# Exploring a minibinder against a Bacillales single-stranded DNA-binding protein

The starting design is a 67-residue minibinder whose two helices lie against the strands and loops of its target, a single-stranded DNA-binding protein from Bacillales. All structures and binding outcomes here are computed predictions, not measurements.

Target sequence: MNTVSLIGRMTKAPQLKYLTEGRLQTSFVIAVSKGYKTDEADFVLCTIWGKLAETTVKYCGKGSLVGITGRLNTRSYEKGEGTRVFVTEVVVEDIRFLVTKKRDEKEDKQEQKKVETDFEFPTSQSNQLPV

Starting design: LEEELRRLKRREKRLKRLKKIYEEKHDKAAAKGSEEVMIYLMYVLWAQDYLDDVRAQIRRVEKALAQ

Helix 2 supplies most of the interface. Its M38, I39, L41, M42, V44 and L45 cover a largely nonpolar surface that includes target V29, F43, Y77 and V87, while D49 and D53 meet positively charged side chains. Helix 1 reaches target Y77 and K79 and the loop around target F119.

## E35R, M42F, L45Y and D49E

In the binder's loop, E35 touches target F43. On helix 2, M42 rests on target S27, F28 and L45, the binder's own L45 meets target R75, Y77 and V87, and D49 forms salt bridges with target K17 and R75. Are these gain-of-affinity substitutions?

Result: No, predicted affinity falls sharply. The candidate cannot be placed reliably on the target, perhaps because two new rings crowd the middle of the interface.

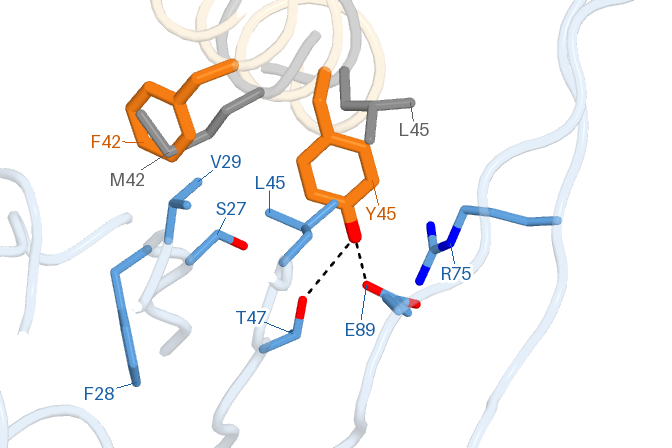
Binder L45Y and M42F near target S27, F28, L45 and R75, with old side chains gray, new ones orange and target residues blue. Dashes in these pictures mark polar contacts in a single prediction; some don't hold up in repeat predictions, and the text doesn't count them.

## L41F and M42Y

On helix 2, L41 lies against target V87, and M42 against target S27, F28 and L45. How do aromatic replacements look for binding?

Result: Poor; modelled binding deteriorates. F41 only grazes the target, and Y42 trades methionine's packing for a hydrogen bond to the backbone of target S27. The rings probably fit this surface less closely than the aliphatic chains.

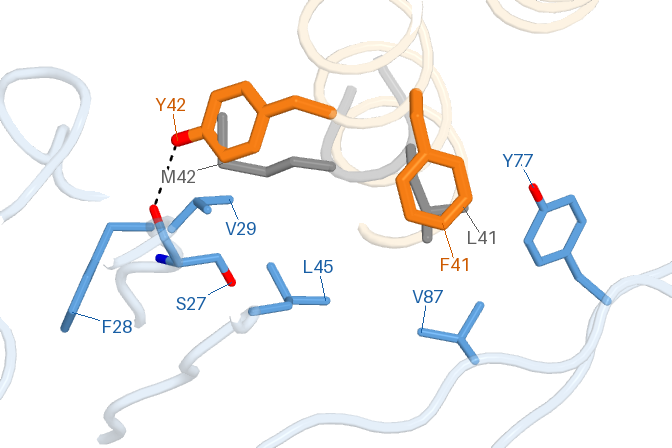
Binder M42Y and L41F with target S27, F28, Y77 and V87.

## D53A and Q57M

Farther along helix 2, D53 hydrogen-bonds to target T20 and pairs with target R23, while Q57 touches the same threonine. Does this candidate bind better than the best design so far?

Result: No, predicted binding is on a par, so the starting design stays. Both new residues touch target T20, and M57 also reaches target L129. The polar bonds of D53 may add little, or the new packing may offset their loss.

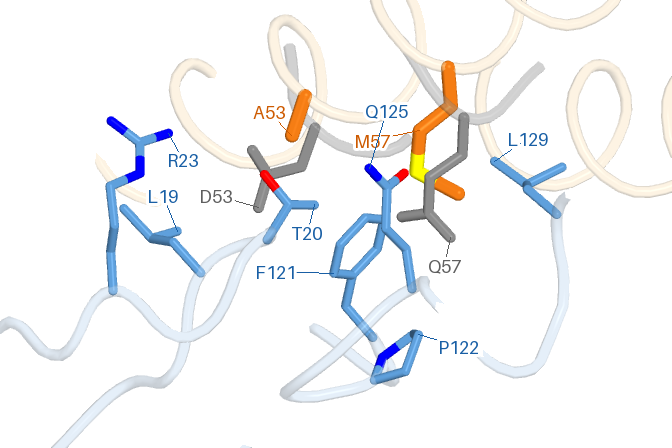
Binder D53A and Q57M with target T20, R23 and L129.

## R11Q, E35R, L41V and M42F

R11 on helix 1 contacts target F119 and F121, and loop residue E35 touches target F43. On helix 2, L41 and M42 cover target V87, S27, F28 and L45. What happens to complex formation?

Result: It is predicted to be disfavoured. Q11 just brushes target Q128, R35 and V41 have no lasting partner, and F42 keeps only target S27. Thinner packing along helix 2 is a plausible cause, though no substitution is tested alone.

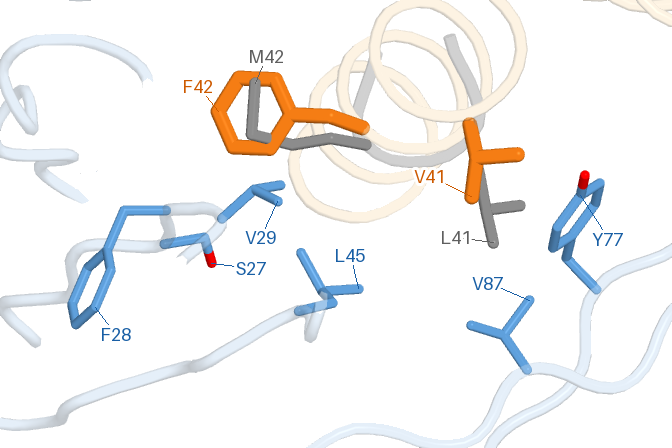
Binder M42F and L41V with target S27, F28, L45 and V87.

## I21Y and E35D

I21 on helix 1 makes no consistent contact with the target, while E35 in the loop leans on target F43. Does this candidate hold on as well as before?

Result: Yes, and it is predicted to hold on better, becoming the best design so far with both substitutions carried forward. Neither Y21 nor D35 steadily touches the target, so the contacts do not explain the gain.

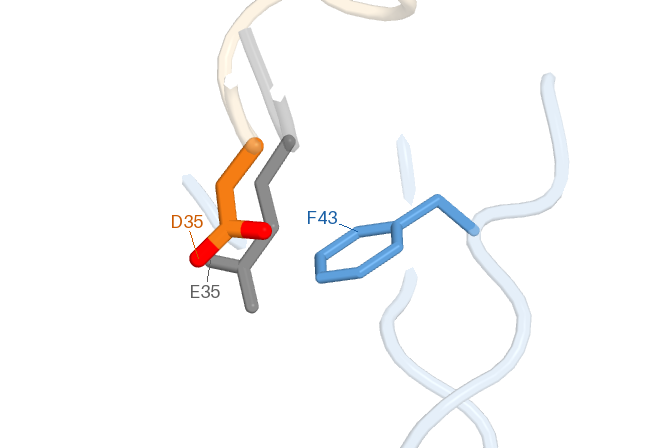
Binder E35D with target F43.

## E23Y and V44L

E23 on helix 1 lies against target K79, and V44 on helix 2 against target Y77. Do larger side chains make the binder stick better?

Result: No, computed binding is much worse. Both contacts persist, and Y23 even adds a hydrogen bond to target K79, leaving the drop unexplained. Losing a negative charge beside that lysine is one possibility.

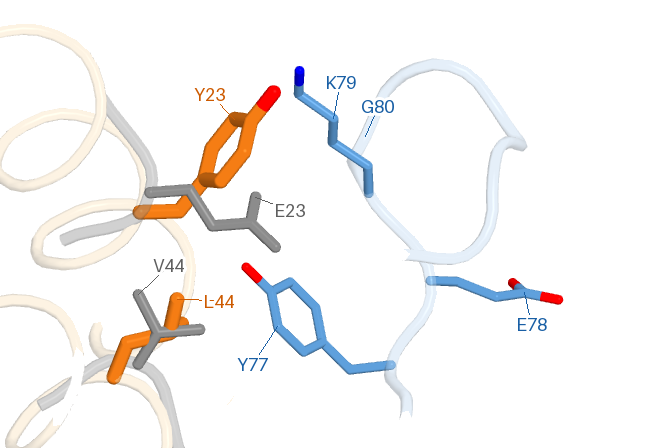
Binder E23Y and V44L with target Y77 and K79.

## I39G and Y50E

On helix 2, I39 meets target K12 and V29, while Y50 sits among target K17, L19 and F121. Do these substitutions raise affinity?

Result: No, they reduce predicted affinity. G39 scarcely reaches target V29, and E50 only skims target K17. Lost packing may be responsible, along with glycine's tendency to destabilize helices.

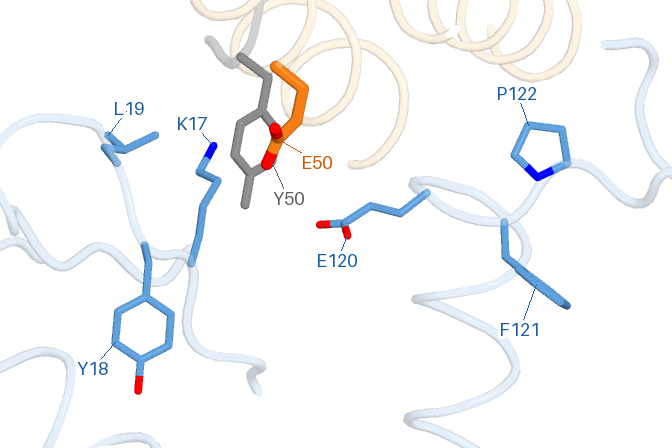
Binder Y50E with target K17, L19 and F121.

## M38W, L41W, W46E and Q48W

Along helix 2, M38 covers target V29 and F43, L41 meets target V87, W46 contacts target Q15, K17 and F121, and Q48 touches target Y77. How does this combination look for binding?

Result: Very poor; predicted binding deteriorates greatly, and no dependable bound arrangement emerges. Three new tryptophans may be too bulky for this face, but their effect cannot be separated from that of W46E.

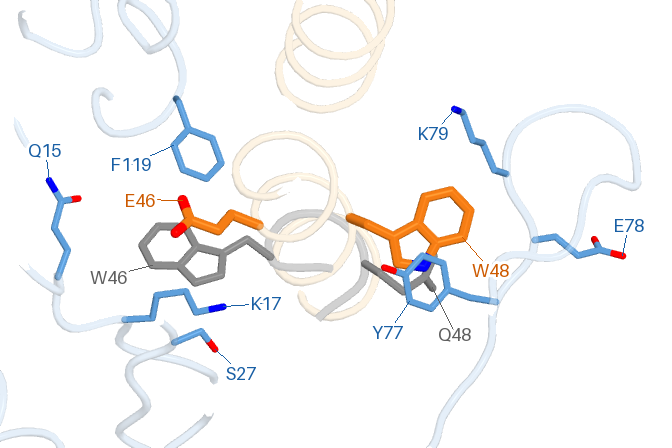
Binder W46E and Q48W with target Q15, K17, S27 and Y77.

## L41E and D49N

On helix 2, L41 touches target V87, and D49 pairs with target K17 and R75. Is binding improved over the best design so far?

Result: No, modelled binding declines steeply. E41 still meets target V87, while N49 replaces the salt bridges with a hydrogen bond to target R75. Placing a charge against valine and leaving target K17 without its acidic partner could both be costly.

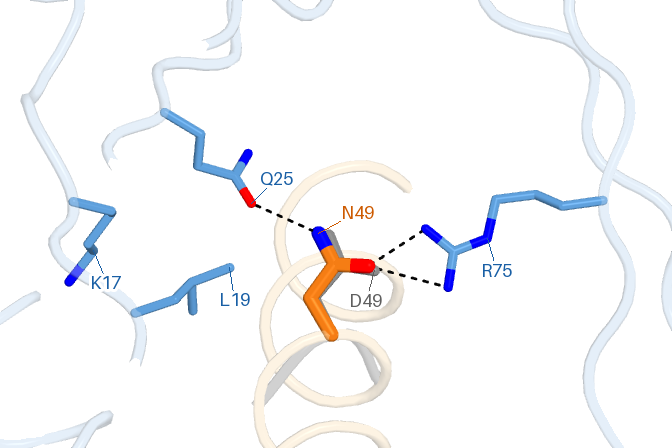
Binder D49N with target K17 and R75.

## Q48R and Q57R

These helix 2 glutamines rest on target Y77 and T20, respectively. How do arginines affect complex formation?

Result: Complex formation is predicted to be disfavoured. R48 keeps its contact with target Y77 but comes close to target R75, and R57 loses its hold on the threonine. Repulsion from an already positive surface is a likely contributor.

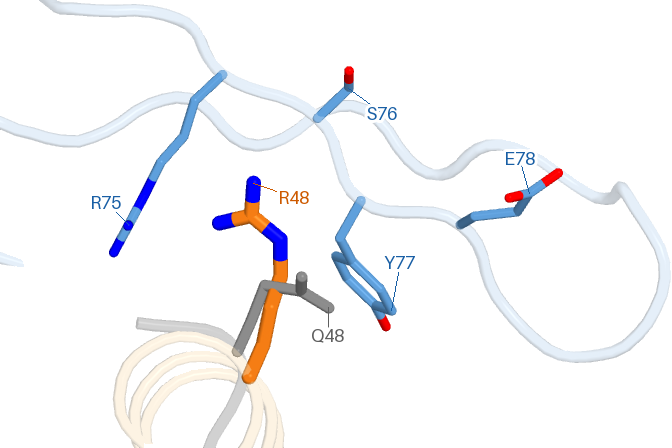
Binder Q48R with target R75 and Y77.

## L45I and D49G

In the middle of helix 2, L45 nestles among target R75, Y77 and V87, and D49 bridges target K17 and R75. Does the candidate still hold on as well?

Result: No, it is expected to hold on far less well, and its placement is uncertain. Isoleucine branches closer to the backbone and may fit poorly, while glycine offers no side chain and may loosen the helix.

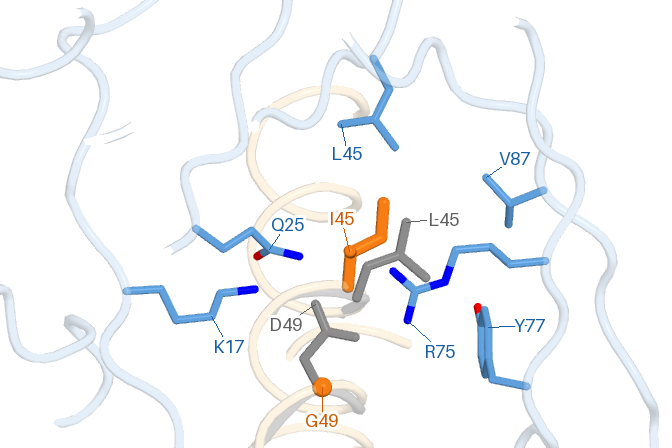
Binder L45I and D49G, laid onto the earlier design's pose, with target K17, R75, Y77 and V87.

## R14L, R17H, D27Q and D49Q

On helix 1, R14 and R17 have no regular target partner in the best design so far, while D27 forms a salt bridge with target K79. D49 on helix 2 pairs with target K17 and R75. Do these substitutions help the binder stick?

Result: No, they make predicted binding much worse. L14 finds target L129, but Q27 and Q49 make only glancing contacts. Giving up salt bridges at both sites with little packing in return may explain the loss.

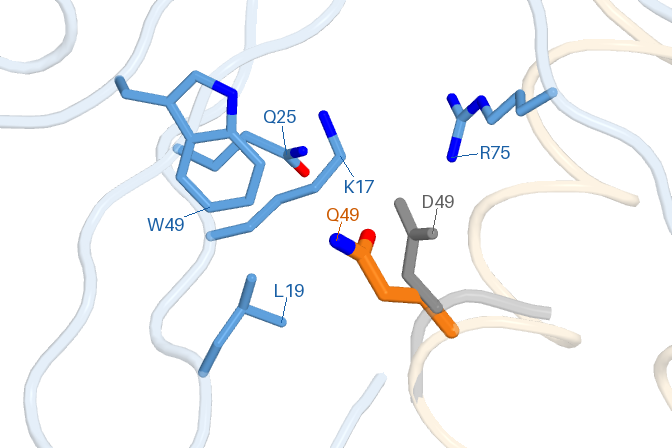
Binder D49Q with target K17, L19, Q25, W49 and R75.

## Y21L and L45Q

Y21 on helix 1 has no persistent target contact, whereas L45 on helix 2 meets target R75, Y77 and V87. Is there a gain in affinity?

Result: No, computed affinity drops substantially. L21 remains unengaged, and Q45 hydrogen-bonds to target R75 while touching target Y77 and V87. A polar amide probably suits those last two less well than leucine, although losing Y21 may also matter.

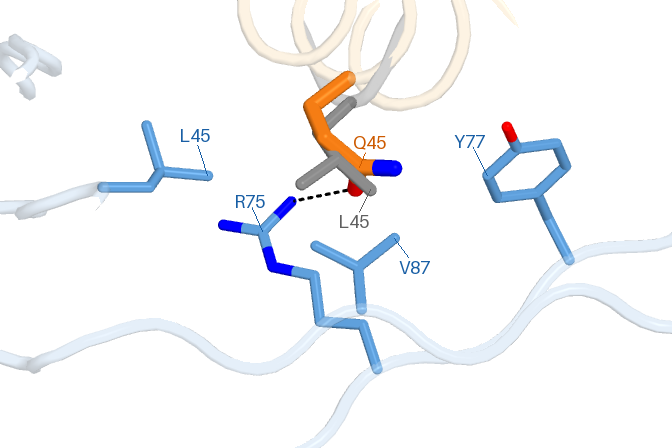
Binder L45Q with target R75, Y77 and V87.

## Y21M, L41F, L45I and A47G

Y21 on helix 1 lacks a steady partner. On helix 2, L41 and L45 share target V87, the latter also meets target R75 and Y77, and A47 grazes target F121. How does this set look for binding?

Result: Poor; predicted binding weakens. F41 retains target V87, and I45 touches target L45 and V87 but no longer target R75 or Y77. Binder I39 and M42 also lose contacts, suggesting that the helix sits less snugly.

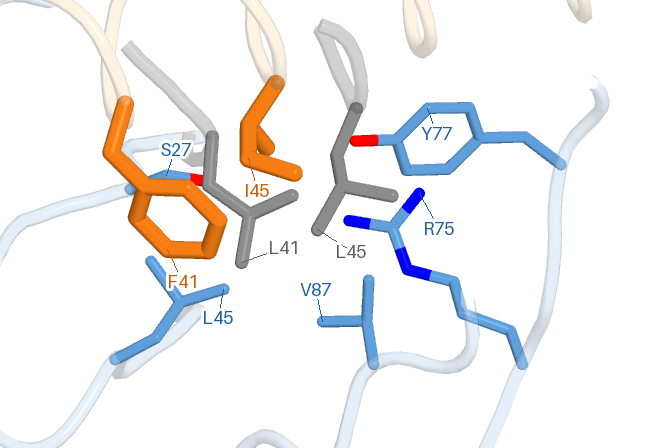
Binder L45I and L41F with target L45, R75, Y77 and V87.

## R11Q, L15I, L41K and D53S

R11 and L15 on helix 1 make no sustained target contact in the best design so far. On helix 2, L41 touches target V87, and D53 engages target L19, T20 and R23. Does binding improve?

Result: No, modelled binding declines severely, with no trustworthy placement. Since an earlier candidate tolerates alanine at position 53, the charged K41 beside target V87 is the stronger suspect, though this is unproven.

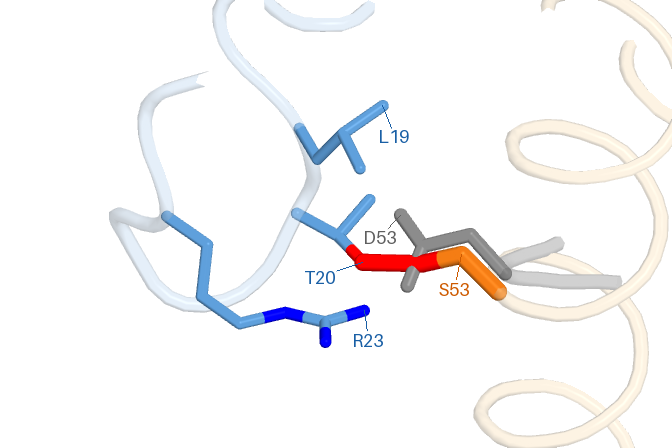
Binder D53S with target L19, T20 and R23.

## W46D, D49L, Y50L and R60K

On helix 2, W46 contacts target Q15, K17 and F121, and D49 pairs with target K17 and R75. Y50 rests on target K17, L19 and F121, while R60 brushes target E21. What happens to complex formation?

Result: It is predicted to be favoured, and all four substitutions are carried forward in the best design so far. D46 forms a salt bridge with target K17 and a hydrogen bond with target S27. L49 settles against target L19, Q25 and W49, while L50 and K60 make little contact.

The acid at position 46 seems to take over the pairing with target K17, freeing position 49 for nonpolar packing. The earlier candidates that replace D49 lack this combination, but no single substitution can be credited.

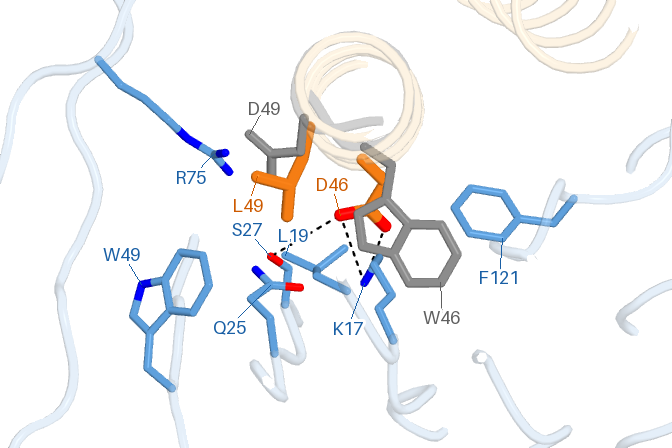
Binder W46D and D49L with target K17, L19, Q25, S27 and W49.

## L15M, D27Y, Y40R and Q48W

L15 on helix 1 and Y40 on helix 2 have no stable target contacts. D27 on helix 1 pairs with target K79, and Q48 on helix 2 touches target Y77. Does this candidate hold on as well as before?

Result: No, its predicted hold is far weaker. Y27 touches target K79 without a salt bridge, and W48 lies on target Y77 and E78. The binder shifts, and its K19 loses those same two residues, so the tryptophan may be displacing helix 1.

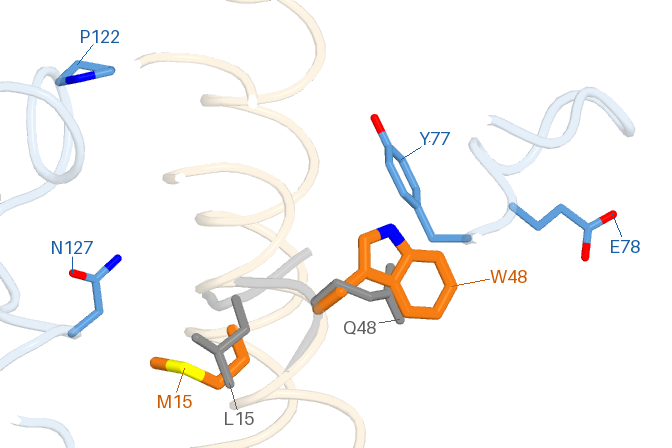
Binder Q48W and L15M with target Y77, E78, P122 and N127.

## The final design and what the target wants

The overall best carries I21Y, E35D, W46D, D49L, Y50L and R60K, and is predicted to bind far better than the starting design.

Final design: LEEELRRLKRREKRLKRLKKYYEEKHDKAAAKGSDEVMIYLMYVLDAQLLLDDVRAQIRKVEKALAQ

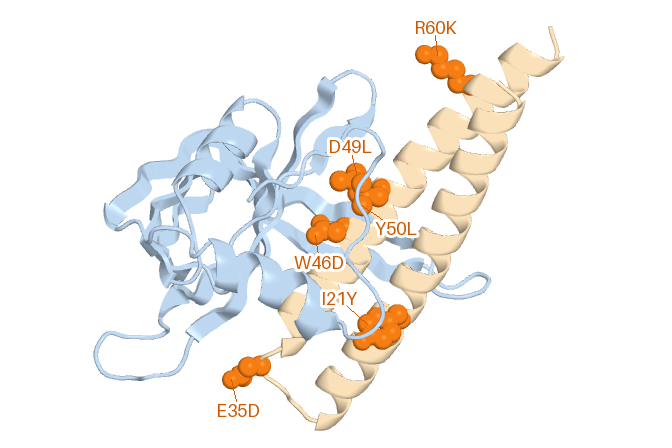
The whole final complex, with the target pale blue, the binder pale orange and side chains that differ from the start as orange spheres.

The predictions favor an aliphatic face on helix 2. Binder M38, I39 and M42 surround target V29, while L41, V44 and L45 cover target V87 and Y77. Candidates that put rings at positions 41, 42 or 45, a charge at 41, or isoleucine or glutamine at 45 all fare worse, although each carries other substitutions too.

Around that face, the predictions favor acids near the target's basic residues: D46 at target K17, combined with nonpolar L49 against target L19 and W49, and E23 and D27 beside target K79. Binder D53 pairs with target R23 but appears more replaceable. Y21 and D35 are favored together for reasons the contacts do not reveal.

The likely things to avoid are glycine in helix 2, arginine or tryptophan at position 48, and removing an acid without supplying another charge partner or better packing.